A tyrosine on a helix of the gastric inhibitory polypeptide receptor lies at the centre of the site studied here, where two loops of a nanobody meet. Every structure and binding outcome below comes from computational prediction, not measurement.

Target sequence: MGSSHHHHHHSDYKDDDDKHMETGSKGQTAGELYQRWERYRRECQETLAAAEPPSGLACNGSFDMYVCWDYAAPNATARASCPWYLPWHHHVAAGFVLRQCGSDGQWGLWRDHTQCENPEKNEAFLDQRLILERLQ

Starting nanobody: QVKLQESGGGLVQPGESLTLSCAVSVRNFSNIPVGWYRQAPGKQREMVASIGGGGDTDYLDSVKGRFTVSRDNTKNTVKLQMNSLKPEDTAIYYCNAPVFTEFGFEDYWGQGTQVTVSS

Predicted complex (target, then binder):
């Protein structure tokens, strides 16, 4: 974990970059999120290292900087549970990230994580989807 | 606002080395992981290396032992040292940072830098 921290309880809390990372105390909340992210990544690496690769064609298990993917069947939509490190995970614990595993055993170009977004910002979910479409 | 900018690409011969750099303009950089991806013509983008805020790294099997990712939290940069370059390493290299907001997860990408390895 990186150390502290930009403190904001008494100052420019309303910086847009800070608001995107803050759920309460500035810096501490972001640090805790990324510490959980690091732990999740290590657990993913360990799980994948212990897994027996499929004998046939498959998309490889991997960590994609967001969620852990197990080996997946070709020509199918793969599912991964919303990652537990999300601050709002308790709202989305039953949700999935979706990704296409192609018939050639290669992962598709896009990942659908809309079920894992913060549901307390439902209008933001719709806006975020529109933003992603425009950035592509 | 979050911005990523790659530099250091170029044309080299097989066996030579290059160092790519990603400048990351973001608050709280020291906690934010950064990944390096590459995309060759006609191929899908693939992750090459990543480094967490705490320094933990991960590598694509085909580059292990040849590529080293590192970070400098005082300069807000992440570097990819590429040694023993091969023609199959030819690609546009992108850096990526996952940034989590109150709305959800957002990926930020640089514009890419071309690496060409040819005899």
């Amino acid at each position: 974990m990186g150390s502290s921290h930009h403190h904001h309880h008494h100052s420019d809390y309303k910086d847009d970059d800070d608001k995107h990372m803050e759920t309460g105390s500035k810096g501490q909340t972001a640090g805790e999120l990324y510490q959980r992210w690091e732990r999740y990544r290590r657990e993913c690496q360990e799980t994948l290292a212990a897994a027996e690769p499929p004998s046939g064609l498959a998309c490889n298990g991997s960590f994609d900087m967001y969620v852990c993917w197990d080996y997946a069947a070709p020509n199918a939509t793969a599912r991964a549970s919303c990652p537990w490190y999300l601050p709002w995970h308790h709202h989305v614990a039953a949700g999935f990230v979706l990704r296409q595993c192609g018939s050639d055993g290669q992962w598709g170009l896009w990942r659908d994580h809309t079920q894992c977004e913060n549901p307390e910002k439902n209008e933001a979910f719709l806006d975020q989807r529109l933003i992603l479409e425009r950035l592509q | 606002q979050v911005k990523l900018q790659e530099s250091g690409g170029g044309l080299v011969q097989p066996g030579e080395s290059l160092t790519l750099s990603c400048a990351v303009s973001v608050r709280n950089f020291s906690n934010i992981p950064v990944g390096w991806y590459r995309q060759a013509p006609g191929k899908q983008r693939e992750m090459v290396a990543s480094i967490g805020g705490g320094g933990d790294t991960d590598y694509l099997d085909s580059v292990k032992g040849r590529f080293t990712v590192s970070r400098d939290n005082t300069k807000n940069t992440v570097k990819l040292q590429m040694n023993s370059l091969k023609p199959e390493d030819t690609a546009i290299y992108y850096c990526n940072a996952p940034v989590f907001t109150e709305f959800g997860f957002e990926d930020y990408w640089g514009q890419g830098t071309q690496v060409t390895v040819s005899s």

Residues are numbered sequentially along each chain, not by an antibody scheme. The tyrosine is the target's Y34. Its helix also presents L33, W37, E38 and R41, while target loops supply M65, Y66 and Y85. Each trial modifies the best design so far, called the parent.

## Trial 1: P33V

The binder's P33, in CDR1, rests against target Y34 and W37. The P33V variant is predicted to bind far less tightly than the parent, which is retained. No reliable pose emerges. Perhaps short, branched valine loses the fit of the proline ring without reaching any surface that would compensate.

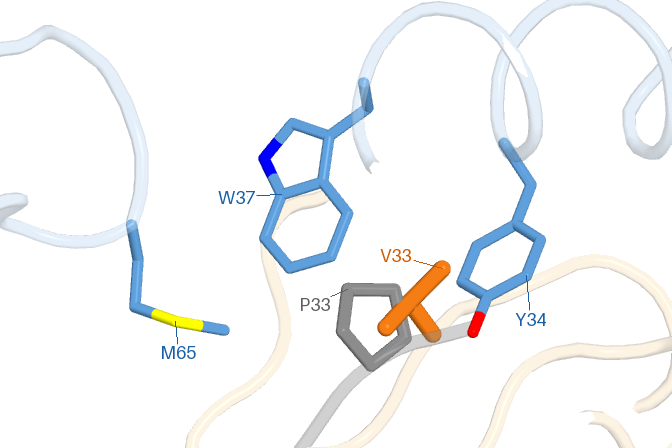
P33V, with the old side chain in gray, the new one in orange, and target Y34, W37 and M65 in blue. The close-ups each come from a single predicted structure, whose polar contacts are dashed; some don't hold up in repeat predictions, and the text doesn't count them.

## Trial 2: F100N and G104A

In CDR3, F100 nestles among target L33, Y34, W37, Y66, Y85 and L86, while G104 grazes target W88. With F100N and G104A, predicted binding deteriorates, so the parent stays. In a shifted pose, N100 keeps only the L33 contact and a backbone hydrogen bond to Y34, and A104 remains peripheral. Removing an aromatic ring from a hydrophobic cluster is the likelier cause, though the changes are not separated.

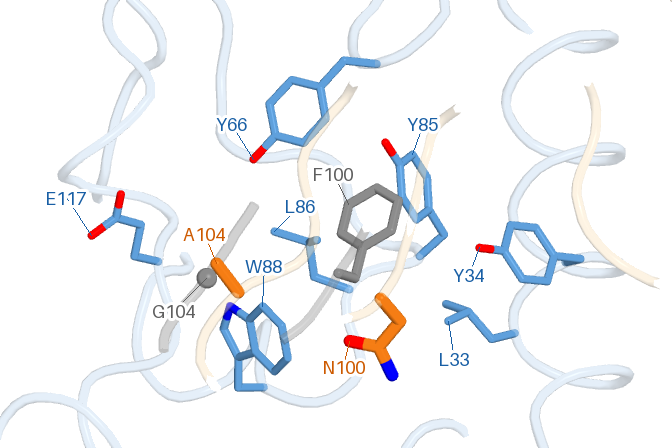
F100N and G104A with target L33, Y34, Y66, Y85, L86 and W88.

## Trial 3: P33N and D56T

P33 lies on target Y34 and W37. D56, in CDR2, sits near target E38, forms a salt bridge with R42 and has a backbone hydrogen bond with R41. Introducing P33N and D56T greatly decreases predicted affinity, and neither is kept. The pose is too uncertain to interpret, but a small polar group beside aromatic rings and the loss of a charge pair could both contribute.

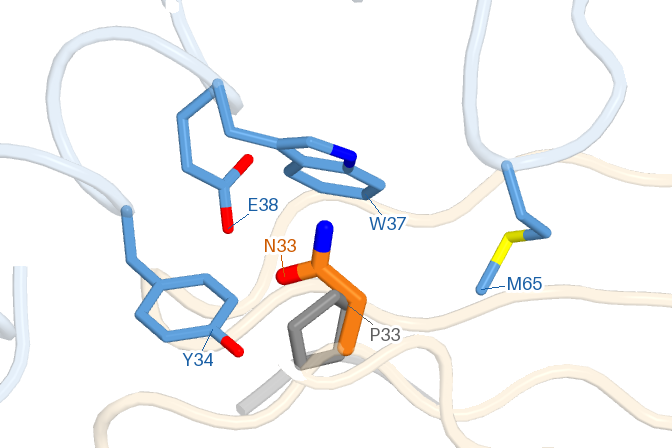
P33N, laid onto the parent's pose, with target Y34, W37, E38 and M65.

## Trial 4: I32W and I51W

I32 in CDR1 contacts target Y34, and I51 in CDR2 just reaches target R41. Given tryptophan at both positions, the binder is expected to bind far worse, so the parent stands. No dependable pose is found. Either bulky ring might crowd the interface or disturb the nanobody's own packing.

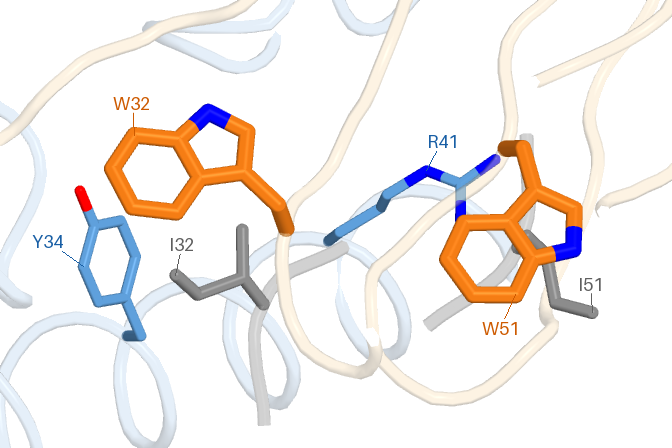
I32W and I51W with target Y34 and R41.

## Trial 5: E102D and F103Y

In CDR3, E102 makes a backbone hydrogen bond with target N118, and F103 leans on target K121. The E102D and F103Y variant shows no predicted gain or loss and is set aside. The pose shifts, placing D102 near the like charge of target E133 and binder D58 against target Q45. Y103 still meets K121. Both changes largely preserve side-chain chemistry, which may explain the tolerance.

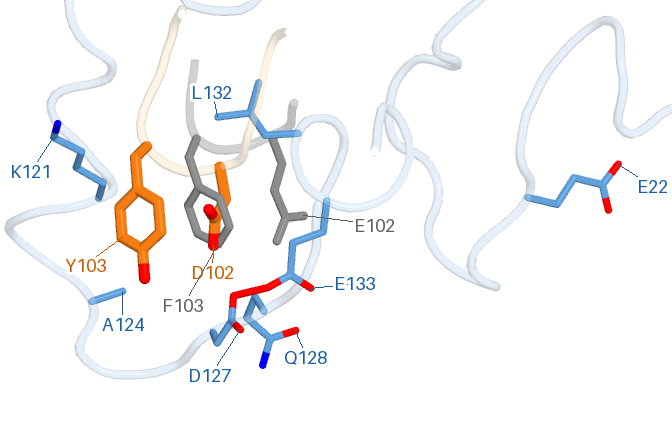
E102D and F103Y with target residues including K121 and E133.

## Trial 6: I51K

I51K puts a charge at the CDR2 position that brushes target R41. Predicted affinity is compromised, and the parent remains. The binder shifts, and K51 finds no stable partner on the target. Since isoleucine makes so little contact, it may matter mainly by supporting the nanobody's own structure.

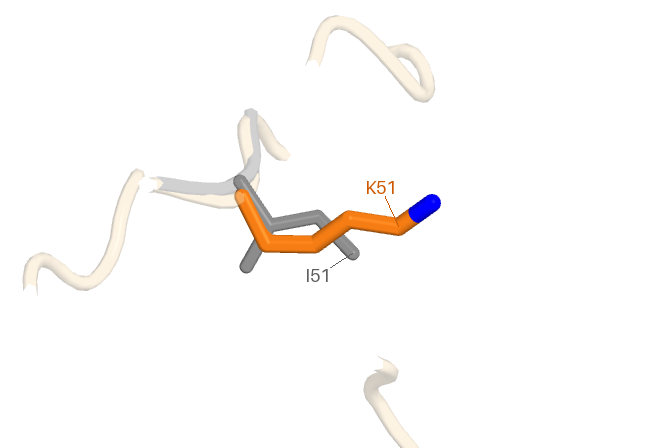
I51K, with the parent laid onto the new pose and no target residue near enough to draw.

## Trial 7: D58E and F100R

D58 in CDR2 lightly touches target R41 and Q45, while F100 occupies the hydrophobic cluster around target Y34. With D58E and F100R, the modelled complex is far weaker than the parent's, and both changes are discarded. There is no trustworthy pose to inspect. Burying arginine's charge is a plausible cost, consistent with trial 2, but D58E may also play a part.

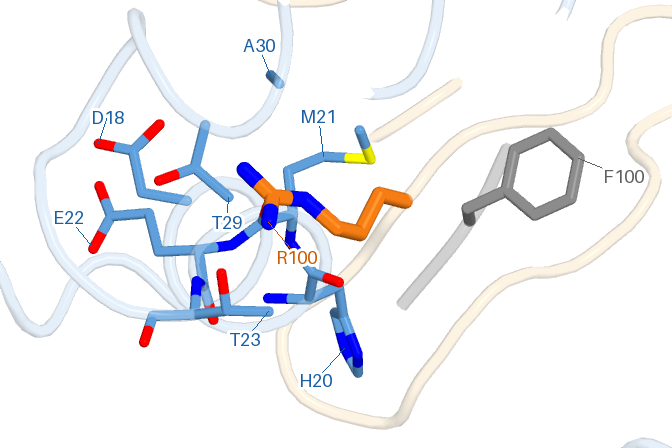
F100R, laid onto the parent's pose, with target residues including H20, M21, E22, T29 and A30.

## Trial 8: P98L

P98 in CDR3 contacts target M65 and shares a backbone hydrogen bond with target Y34. For P98L, computed binding deteriorates relative to the parent, so proline stays. Leucine reaches target W37 and M65, and binder D58 meets target Q45, but the pose moves and the hydrogen bond disappears. Proline may hold a loop shape worth more than the added hydrophobic surface.

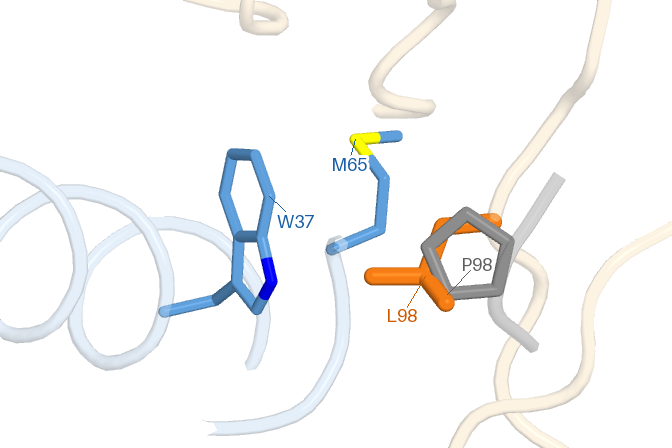
P98L with target W37 and M65.

## Trial 9: N31Y and N96L

N31 in CDR1 lies against target Y34, and N96, at the base of CDR3, skims target M65. Introducing N31Y and N96L increases predicted affinity, making this the new parent. In the adjusted pose, Y31 spreads over target A30, G31 and Y34, and L96 settles against M65. Each replaces a small amide with more nonpolar surface, so either could account for the gain.

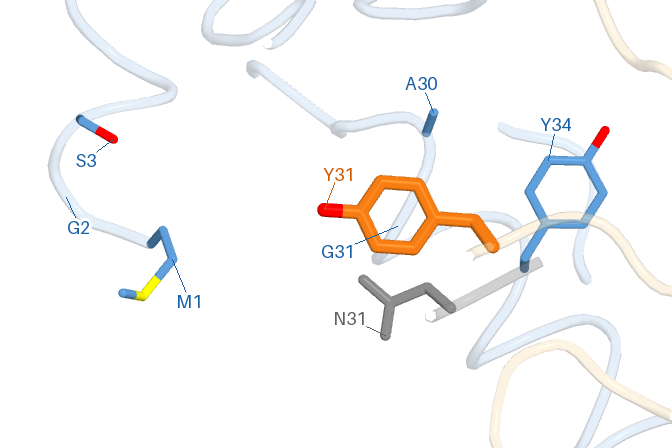
N31Y with target residues including A30, G31 and Y34.

## Trial 10: Y31N and E102D

Y31 covers target A30, G31 and Y34, while E102 now only brushes target N118. Given Y31N and E102D, the binder is expected to bind about as well, and the parent is kept. N31 makes only faint contact, and D102 forms a backbone hydrogen bond with N118. This hints that L96 matters more than Y31, although E102D could be masking a loss.

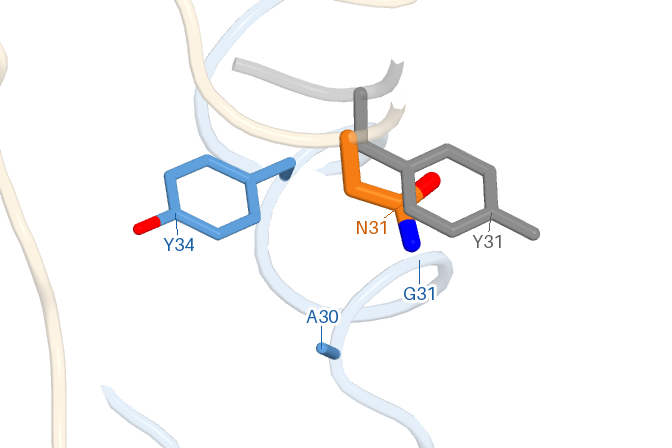
Y31N with target A30, G31 and Y34.

## Trial 11: P33F and G52A

P33 sits on target Y34 and W37, and G52 in CDR2 is at the fringe of target E38 and R41. The P33F and G52A variant is a keeper: it is predicted to bind better and becomes the parent.

F33 spans target W37, R41 and M65, while A52 stays marginal. As the pose shifts, binder D58 gains a salt bridge with R41, P98 meets W37, and F100 meets target P87. Binder Y37 and S50 leave M65, and S50 loses its hydrogen bond to R41. A broad ring plausibly bridges surfaces that valine and asparagine cannot, though G52A may share the credit.

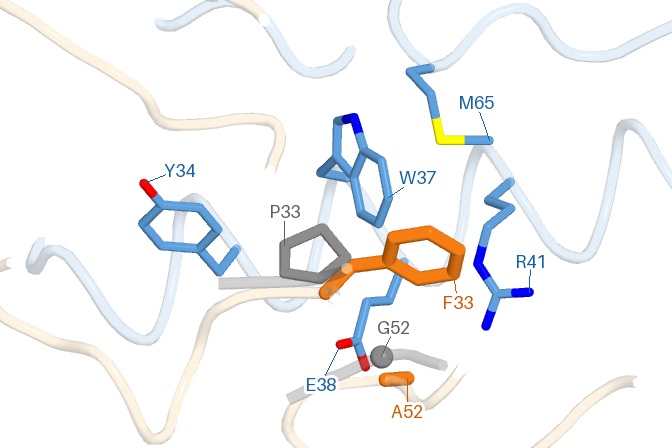
P33F and G52A with target Y34, W37, E38, R41 and M65.

## Trial 12: F33R and D58E

F33 touches target W37, R41 and M65, and binder D58 pairs with R41. With F33R and D58E, predicted affinity is essentially unaltered, so the parent stays. R33 still lies along W37 and R41, and E58 keeps the salt bridge. The shifted pose also brings binder F103 to target E117 and binder D107 to M65. R33 forms a new salt bridge with target E38, which may offset leaving M65 and approaching the positive charge of R41.

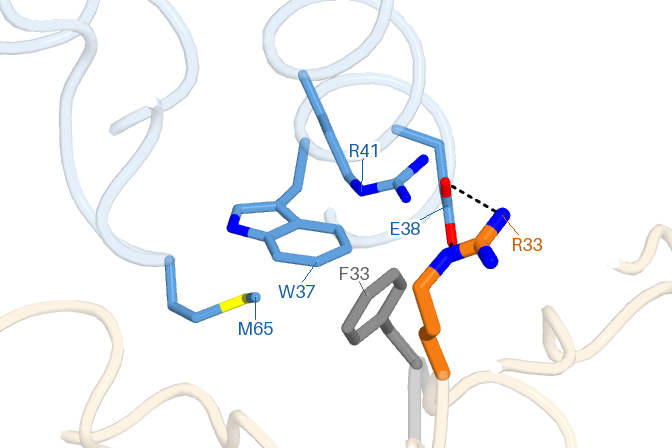
F33R with target W37, E38, R41 and M65.

## Trial 13: F105P

F105 in CDR3 now contacts target Y34, W37 and Y66. The F105P variant forms a tighter predicted complex and becomes the parent. P105 fits against target W37, Y66 and Y85. Meanwhile the pose shifts, and binder F100 moves from target P87 and W88 back onto Y34, W37 and Y85. Proline packs well on aromatic faces, and its compact ring may also shape the loop and make room for F100.

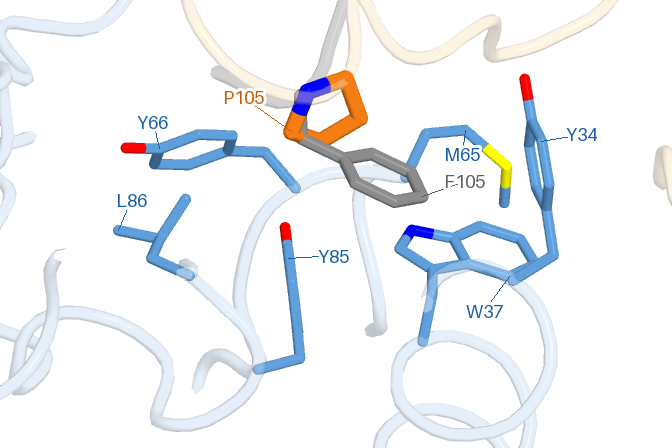
F105P with target Y34, W37, M65, Y66, Y85 and L86.

## Trial 14: R27L

R27 in CDR1 has only glancing contact with target E133. With R27L, predicted binding persists about unchanged, and the change is not adopted. L27 rests on E133 and makes a backbone hydrogen bond with it. These contacts bring no clear benefit, perhaps because they lie outside the main patch.

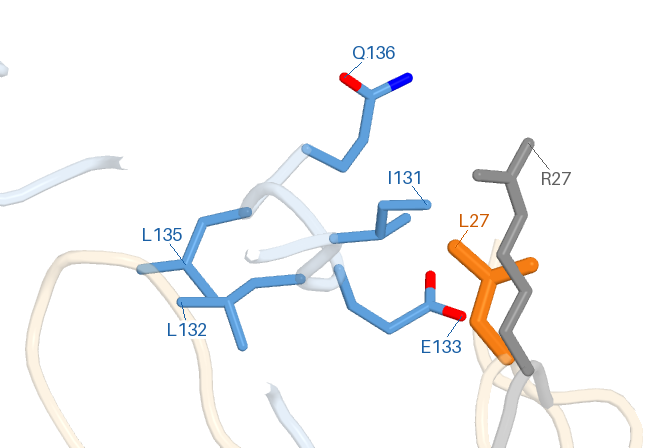
R27L with target I131, L132, E133, L135 and Q136.

## Trial 15: R27K

R27K keeps the positive charge at the same position beside target E133. Introducing it leaves computed affinity about the same, so arginine stays. K27 makes no lasting contact with the target. With arginine, leucine and lysine faring alike, this position probably contributes little.

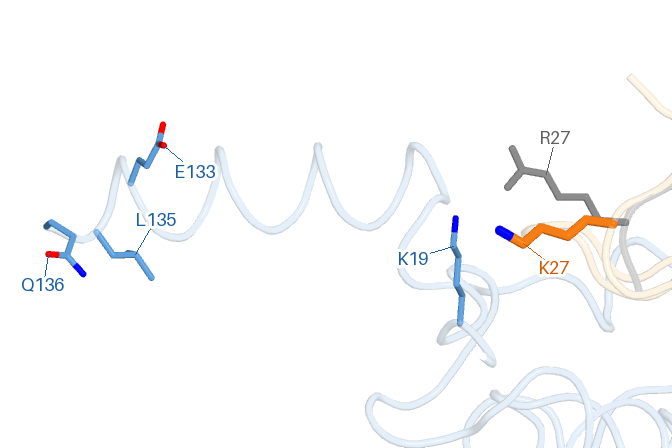
R27K with target K19, E133, L135 and Q136.

## Trial 16: E102I and D107I

In CDR3, E102 now grazes target W88, and D107 lies against target M65. Given isoleucine at both positions, the binder is expected to bind worse, so the parent is retained. I102 reaches target E123 and L126, and I107 stays on M65, but binder P98 loses its contact with M65. That loss may outweigh the new packing, although neither change can be blamed alone.

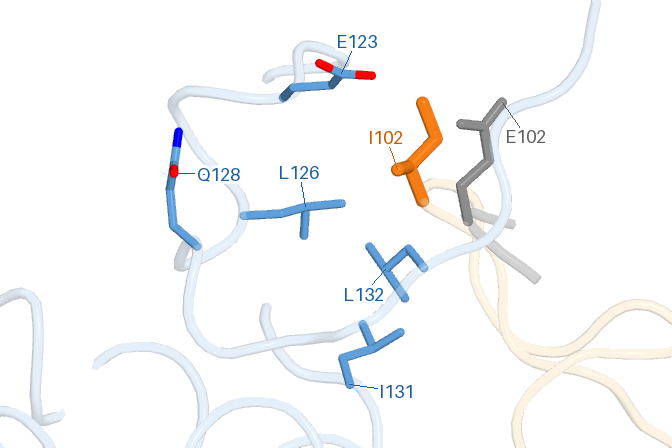
E102I with target E123, L126, Q128, I131 and L132.

## The resulting design

The best design is the one from trial 13, carrying N31Y, P33F, G52A, N96L and F105P. It is predicted to bind far better than the start, through a confidently modelled interface.

Final nanobody: QVKLQESGGGLVQPGESLTLSCAVSVRNFSYIFVGWYRQAPGKQREMVASIAGGGDTDYLDSVKGRFTVSRDNTKNTVKLQMNSLKPEDTAIYYCLAPVFTEFGPEDYWGQGTQVTVSS

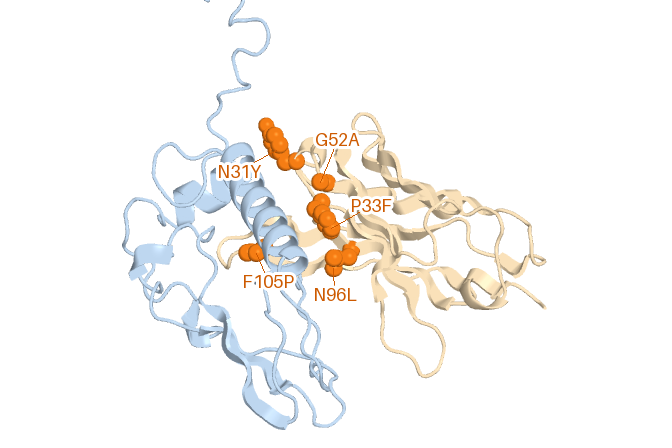
The whole final complex, with the target in pale blue, the binder in pale orange and side chains that differ from the start as orange spheres.

## What this target wants

The predictions favor rings and nonpolar side chains over the target's Y34, W37, M65, Y66 and Y85. In the binder's CDR3, that means an aromatic F100 with its backbone hydrogen bond to Y34, a compact proline at 105, and proline retained at 98. Leucine at 96 appears to suit target M65, though it is never tested alone.

In CDR1, Y31 and I32 cover target Y34, with Y31 apparently replaceable. Binder position 33 does best with a side chain long enough to lie along target W37 and R41, such as phenylalanine or arginine. An acidic residue at binder position 58 complements R41.

The predictions disfavor valine at binder position 33, lysine at 51 and leucine at 98. Paired changes also argue, less directly, against asparagine at 33, polar or charged residues at 100, tryptophans at 32 and 51, and isoleucines at 102 and 107. Extra contacts at the rim bring no clear predicted gain, so the fit on the central hydrophobic patch comes first.